# Editing a minibinder against a Burkholderiaceae DNA packaging protein

The target was a DNA packaging protein from Burkholderiaceae, or possibly one domain of it. Its binding site ran along a largely helical stretch, with exposed hydrophobic side chains, scattered charges and a loop at one end.

Target sequence: MSAILEMEVTDADLAAMFGMTTRWVRDRAGDGTIARIGRNRYALGDSVQALIAYQTGGDVGEEINKARLRKLNADAARAEHALDVERRKYVLVDDVERAWGHLTMGLQRNLMNVPGRAVLQLLRETDEATWKQKLKAEIVSALEQNKADIFNMTKEDFYDGQDDEIAGD

Starting binder, with 74 residues and two main helices: MSDLTPEERERRRKLAEGAGSIGDLLRGLREHEDEAYDKLRAFLRAKKNDADDETIEEASDALSDIFFEVYDSR

Backbone model:
Amino acid sequence: MSAILEMEVTDADLAAMFGMTTRWVRDRAGDGTIARIGRNRYALGDSVQALIAYQTGGDVGEEINKARLRKLNADAARAEHALDVERRKYVLVDDVERAWGHLTMGLQRNLMNVPGRAVLQLLRETDEATWKQKLKAEIVSALEQNKADIFNMTKEDFYDGQDDEIAGD
Amino acid sequence: MSDLTPEERERRRKLAEGAGSIGDLLRGLREHEDEAYDKLRAFLRAKKNDADDETIEEASDALSDIFFEVYDSR
């Protein structure tokens, strides 16, 4: 196990890393996002990964999806009536919402792995330009996996099997 | 701050920059969510209507390109 992943840091250290307050960090400990390993002590690797996950959108992605769903439900009801002549061209709000959640969760998962990989590579790197290039490469790799996840999405990933049973769309 | 070695301080700086880059990406995706959502809807419609493979691939690429474009605009 890498020694840096076992480094112990304080709430002030984590706050500085994320541009937040120490209260924000302690709130993340209180809600279970990160774990204290002692009095004001946190494992650096585990805590950074968890805080990135928190910032990257378990909650943010879900809030976006909830707001989008409310709007889409109202719009879909009106649009279904207006689009009957081209009805095979619309998609149910629930299917779009499920697919959106699937993609955003997948992207979040791919990005959560970046700090672990980057820590191992970045610890050995002293050149600033090379360090930044390696970080970018890890983020691009996560985006490439997300592209593959989009391309490989199947009807089963966003249909629950109840709609379109009649038309066979 | 605690008494950190120069190596420990540098490692923390690099992790903070990485976290900031990911946060910036997600913030940019929020700013482009309507466009991404429209591309997703078009992709799902192509799948629902059993469009040919070329049409599905074009719709898939249009969606994924938004994620790359947001990152490259940083």

All structures and binding outcomes here came from a prediction model, and none was measured. Each step edited the running best, which was at first the starting binder.

1. E8→R and L26→V, both in the binder's first helix, left predicted binding about unchanged. Position 8 had no steady contact with either charge. L26 had only grazed target L111, and the shorter valine lost that touch, so there was probably little at stake. Neither edit was kept.

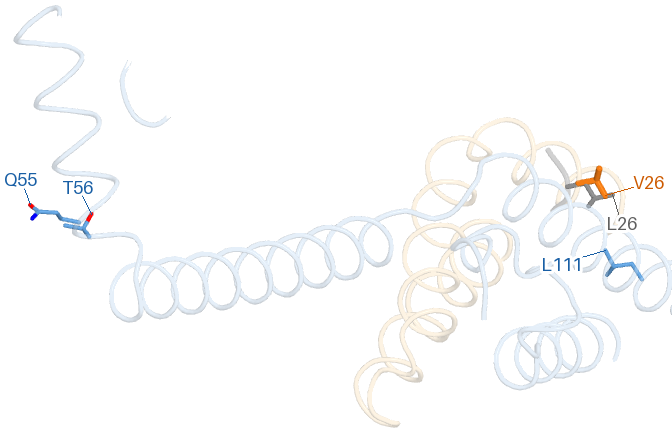
L26→V near target Q55, T56 and L111, with the old side chain gray, the new one orange and target residues blue. Here and below, any dashes link polar atoms that lie close in one sampled model; the description keeps to bonds found in a majority of the models.

2. R12→Y in the first helix and F68→L in the second were together expected to hurt. The tyrosine found target I4, L5, M17, L44 and V48, where arginine had made no lasting contact. But F68 had lain across target L143, E144 and K147, and leucine reached only L143. Binder R45 also lost its hydrogen bond to the target K89 backbone. These losses may have outweighed the new packing, and the pair was dropped.

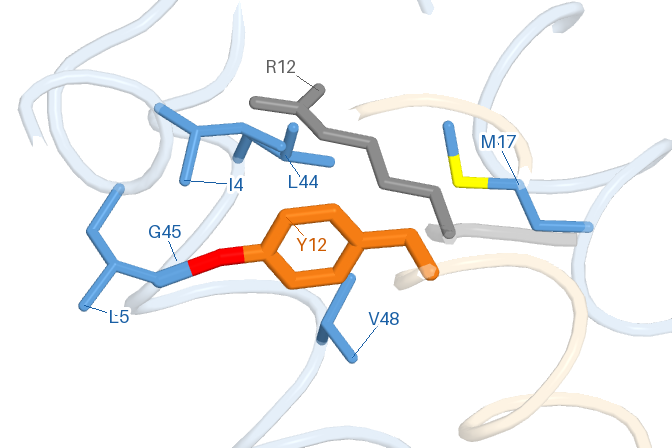
R12→Y among target I4, L5, M17, L44 and V48, with the old binder laid onto the new pose.

3. With K14→M in the first helix and S64→N in the second, the design was expected to be a much weaker binder. K14 had hydrogen-bonded to the target E125 backbone while resting on W131. Methionine touched target E128 and W131 and bonded to W131 through backbone, but it had no amine to offer E125. Position 64 stayed against target K147, while nearby binder S60 and F67 lost their packing on target F151 and I150. Either edit could have been responsible, and both were discarded.

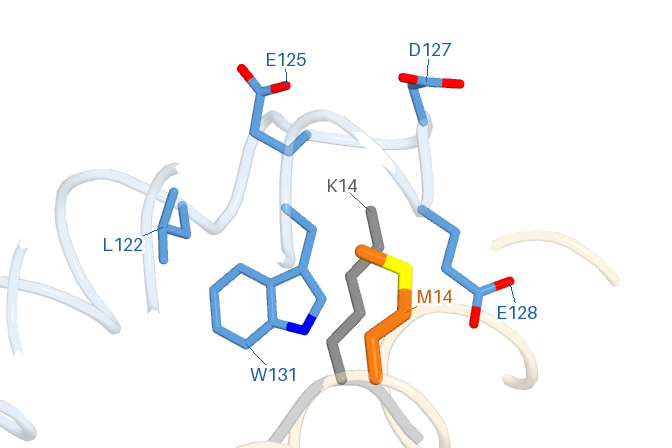
K14→M beside target L122, E125, E128 and W131.

4. A16→K, in the first helix, made no real difference to predicted binding. Neither side chain held a contact with the target, which suggested that the added charge had nothing to act on. Alanine stayed.

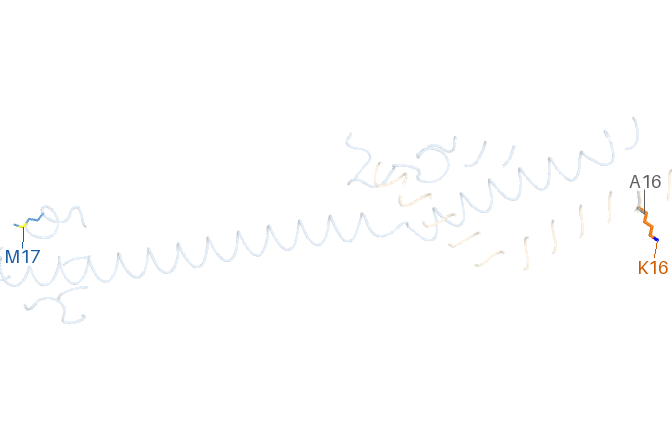
A16→K with target M17.

5. L15→Y, one position earlier, was predicted to strengthen binding. Leucine had packed only against target V119. Tyrosine kept that contact and extended to target P115 and G116, as well as L5, L44 and V48 in the target's N-terminal region, which binder L4 and R12 now touched too. A flat aromatic ring suits a surface of proline, glycine and aliphatic groups, and the wider coverage likely explained the gain. This became the running best.

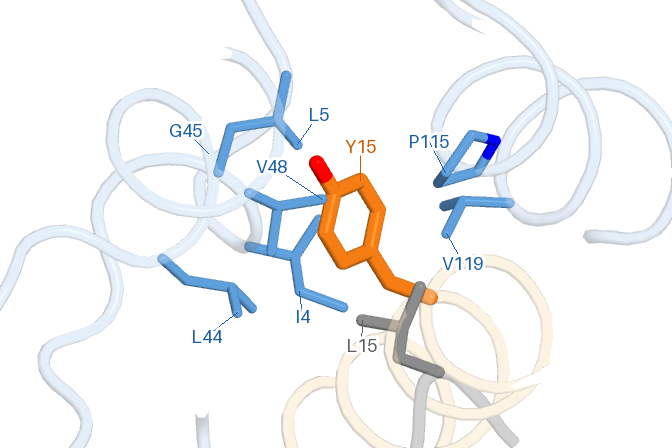
L15→Y among target L5, L44, V48, P115 and V119.

6. The first-helix edits K14→N, Y15→Q, E17→D and R30→Y came out far behind in the prediction. N14 still touched target W131 but lost lysine's hydrogen bonds to the L122 and E125 backbone. Q15 gave up the tyrosine's hydrophobic patch and merely brushed target L123 and W131. The shorter D17 lost the salt bridge to target K132 and the packing on W131 and L135, while position 30 remained out of contact. With so much removed at once, no single edit could be blamed. All were rejected.

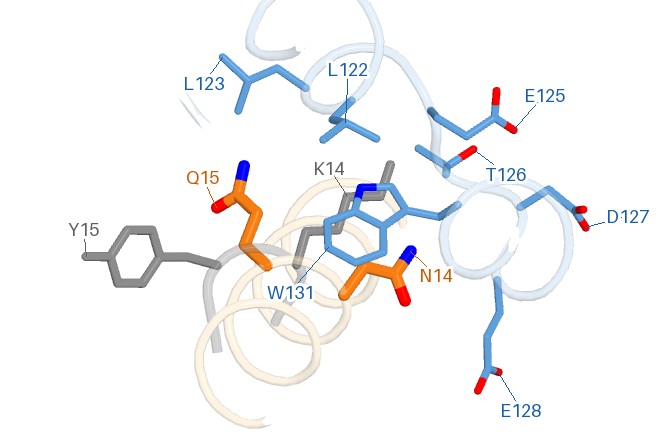
Y15→Q and K14→N near target L122, L123, E125 and W131.

7. Predicted binding was reduced by R13→M and Y15→H, again in the first helix. Methionine lost the salt bridge that R13 had formed with target E128. Histidine, a smaller and more polar ring, held on to target P115 and V119 but not the rest of the tyrosine's patch. Either loss might have mattered, and the running best stood.

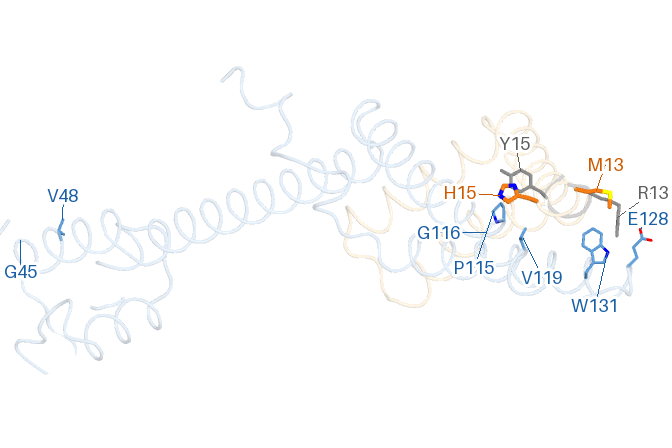
Y15→H and R13→M with target P115, V119, E128 and W131.

8. R45→Q, late in the first helix, was expected neither to help nor to hurt. Like arginine, glutamine packed on target V91 and hydrogen-bonded to the K89 backbone, and it added a bond to the V91 backbone. This loop apparently accepted a neutral polar partner as readily as a charged one. The edit was not carried forward.

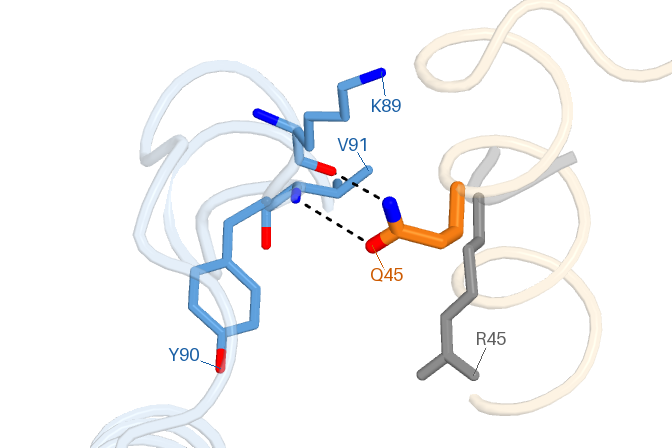
R45→Q against target K89, Y90 and V91.

9. Y37→K in the first helix and E57→R in the second came out ahead in the prediction. Y37 had rested on target V96. Lysine packed against both V96 and W100 and formed a salt bridge with target E97, a natural fit for a greasy chain with a charged tip. Position 57 lay on target F151 before and after. Binder E33 and R41 also gained contacts with target W100 and V91, respectively, though binder D50 lost its salt bridge to target K155. The E97 pairing was a plausible cause, but it was never tested alone. Both edits joined the running best.

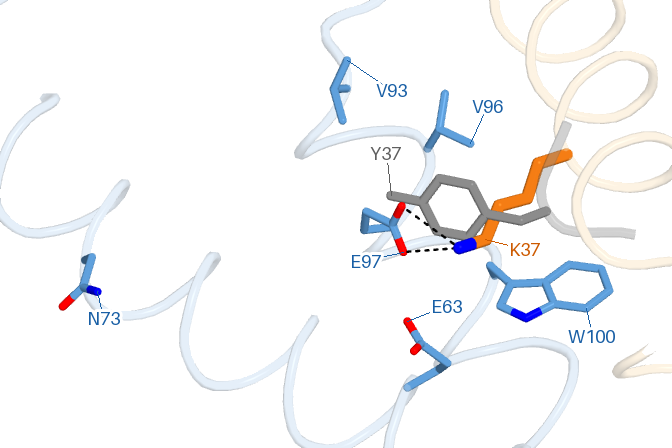
Y37→K beside target V96, E97 and W100.

10. After E8→L and Y15→F in the first helix, predicted binding was essentially unchanged. Position 8 again had no partner. Phenylalanine kept target P115 and V119, trading L5, V48 and G116 for M17 and L44. That suggested the ring mattered more than the tyrosine's hydroxyl. The running best retained E8 and Y15.

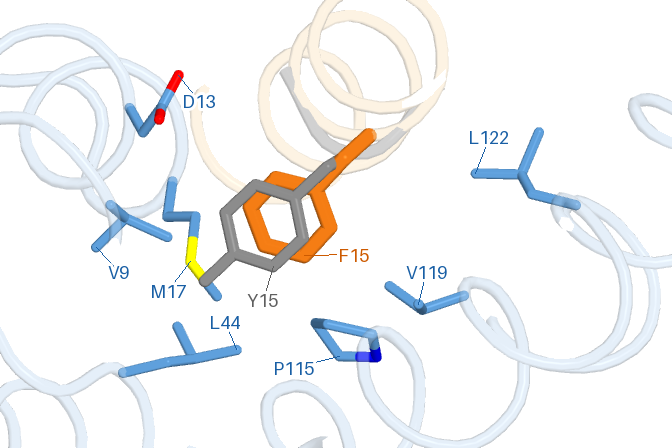
Y15→F near target M17, L44, P115 and V119, with the old binder laid onto the new pose.

11. A19→E in the first helix and S64→E in the second were predicted to weaken binding. A19 had sat lightly against target F18, V48 and P115, a hydrophobic setting in which glutamate found no steady contact. E64 stayed on target K147 and gained a hydrogen bond to N146, but the whole pose shifted. Binder R11 left target V119 and L123 and paired with E128, which binder R13 released. The rearrangement may have cost more than the new bonds returned, and the edits were set aside.

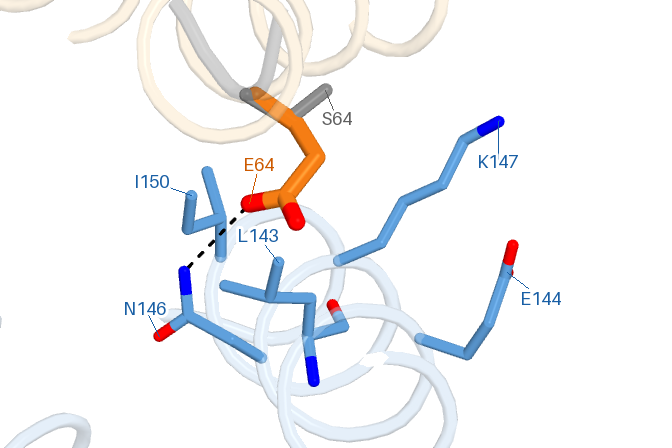
S64→E with target N146, K147 and I150.

12. S21→V and R30→K, both in the first helix, came out level with the running best in the prediction. Valine turned serine's faint touch on target L135 and I139 into packing on I139, and position 30 stayed clear of the target. Binder K14 lost its bond to the target L122 backbone, perhaps offsetting any gain. Neither edit was adopted.

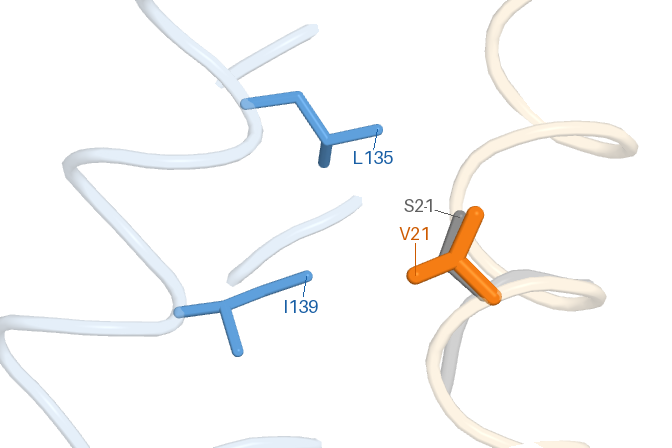
S21→V next to target L135 and I139.

13. L29→I, midway along the first helix, had little effect on predicted binding. Leucine had just reached target L107, whereas isoleucine packed on target W100. Other contacts came and went, with binder L25 gaining target L143 and binder F43 losing target I150. It looked like an even trade, and leucine remained.

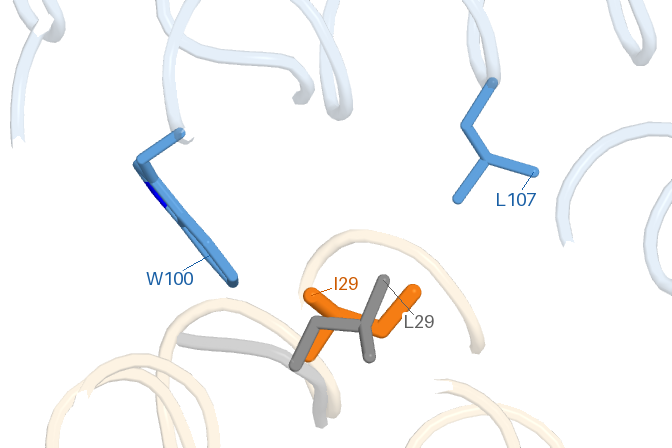
L29→I with target W100 and L107.

14. With L26→T in the first helix, the design was expected to bind about as well as before. Leucine had been touching target T56, and threonine made no steady contact. As with valine in step 1, a smaller residue was tolerated, so this position probably contributed little. The running best did not change.

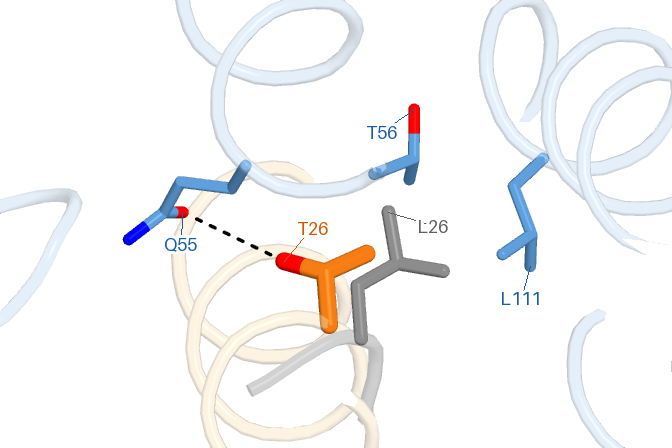
L26→T near target Q55, T56 and L111.

15. E8→Y, Y15→W and R41→M in the first helix, along with Y71→I in the second, were expected to hurt. Position 8 still touched nothing. Despite its size, tryptophan kept only target P115 and V119. M41 stayed on target V96 but lost arginine's packing and backbone hydrogen bond at V91. I71 held target I139 and L143 without reaching K136. The separate costs of these losses were unclear, and the set was dropped.

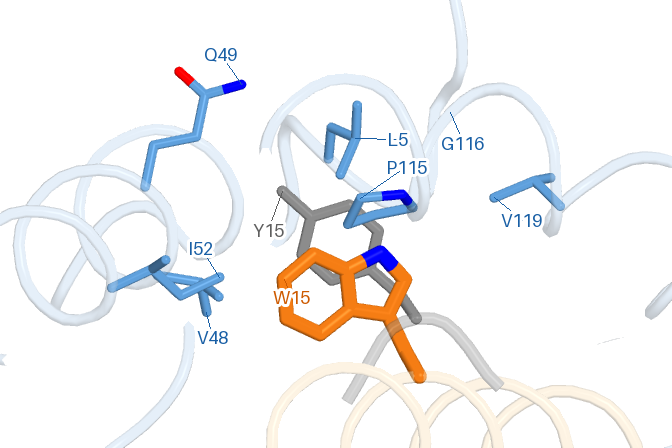
Y15→W with target L5, V48, P115, G116 and V119.

16. A19→Y, F43→V and K48→Q in the first helix, plus Y71→L in the second, improved predicted binding. Y19 packed on target P115, which alanine had only skimmed. V43 kept target I150 but gave up F151 and M153, while binder K47 gained a hydrogen bond to the F151 backbone and binder D53 packed on its side chain, possibly using the freed space. Q48 preserved the bond to the target Y90 backbone but lost lysine's contacts with R87 and R88. L71 matched tyrosine's reach to target K136, I139 and L143. Binder E17 also gained a hydrogen bond to target W131. No edit could be credited alone, and all were kept.

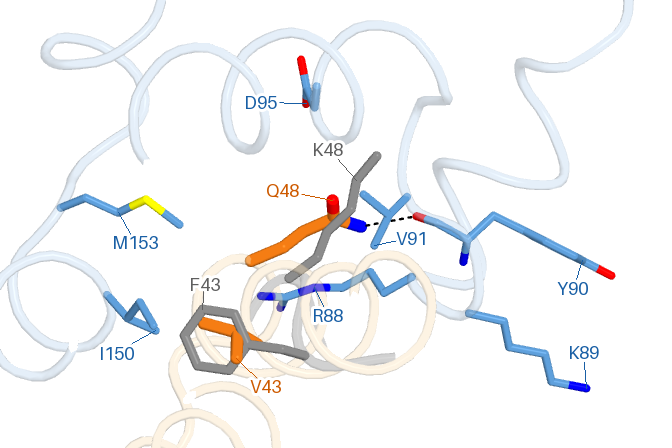
K48→Q and F43→V near target R88, Y90, I150 and M153.

The design from step 16 was the best overall, carrying L15→Y, A19→Y, Y37→K, F43→V, K48→Q, E57→R and Y71→L. It came out far ahead of the start in the prediction, with a confidently modelled interface.

Final sequence: MSDLTPEERERRRKYAEGYGSIGDLLRGLREHEDEAKDKLRAVLRAKQNDADDETIREASDALSDIFFEVLDSR

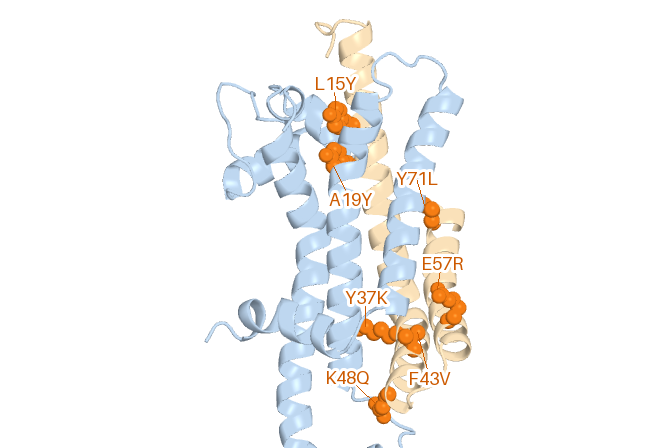
The final complex, with the target pale blue, the binder pale orange and side chains that differ from the start as orange spheres.

The predictions favored a binder with a long hydrophobic face and polar groups placed along its edges. The clearest preference was for tyrosine or phenylalanine at binder position 15, over target P115 and V119, and the best design added a second ring at 19. Binder I22 and L25 covered target L111, and L40 and L44 filled the surface around target V96, A99 and W100. In the binder's second helix, L63, F67, F68 and L71 spanned the target from I150 back to I139.

Among the polar contacts, the favored designs kept binder K14 on the target backbone near E125, binder E17 paired with target K132, and binder K37 with target E97. The target's K89–V91 loop offered backbone hydrogen bonds to binder positions 45 and 48, where glutamine could serve. Positions 8, 16, 26 and 30 offered little with the residues tried.

The changes to be wary of were replacing binder K14, shortening E17, shrinking F68, swapping R41 for methionine, putting glutamate at 19, enlarging S64, and using glutamine, histidine or tryptophan at 15. Each appeared only alongside other edits, so these were warning signs from the predictions, with the individual causes left unresolved.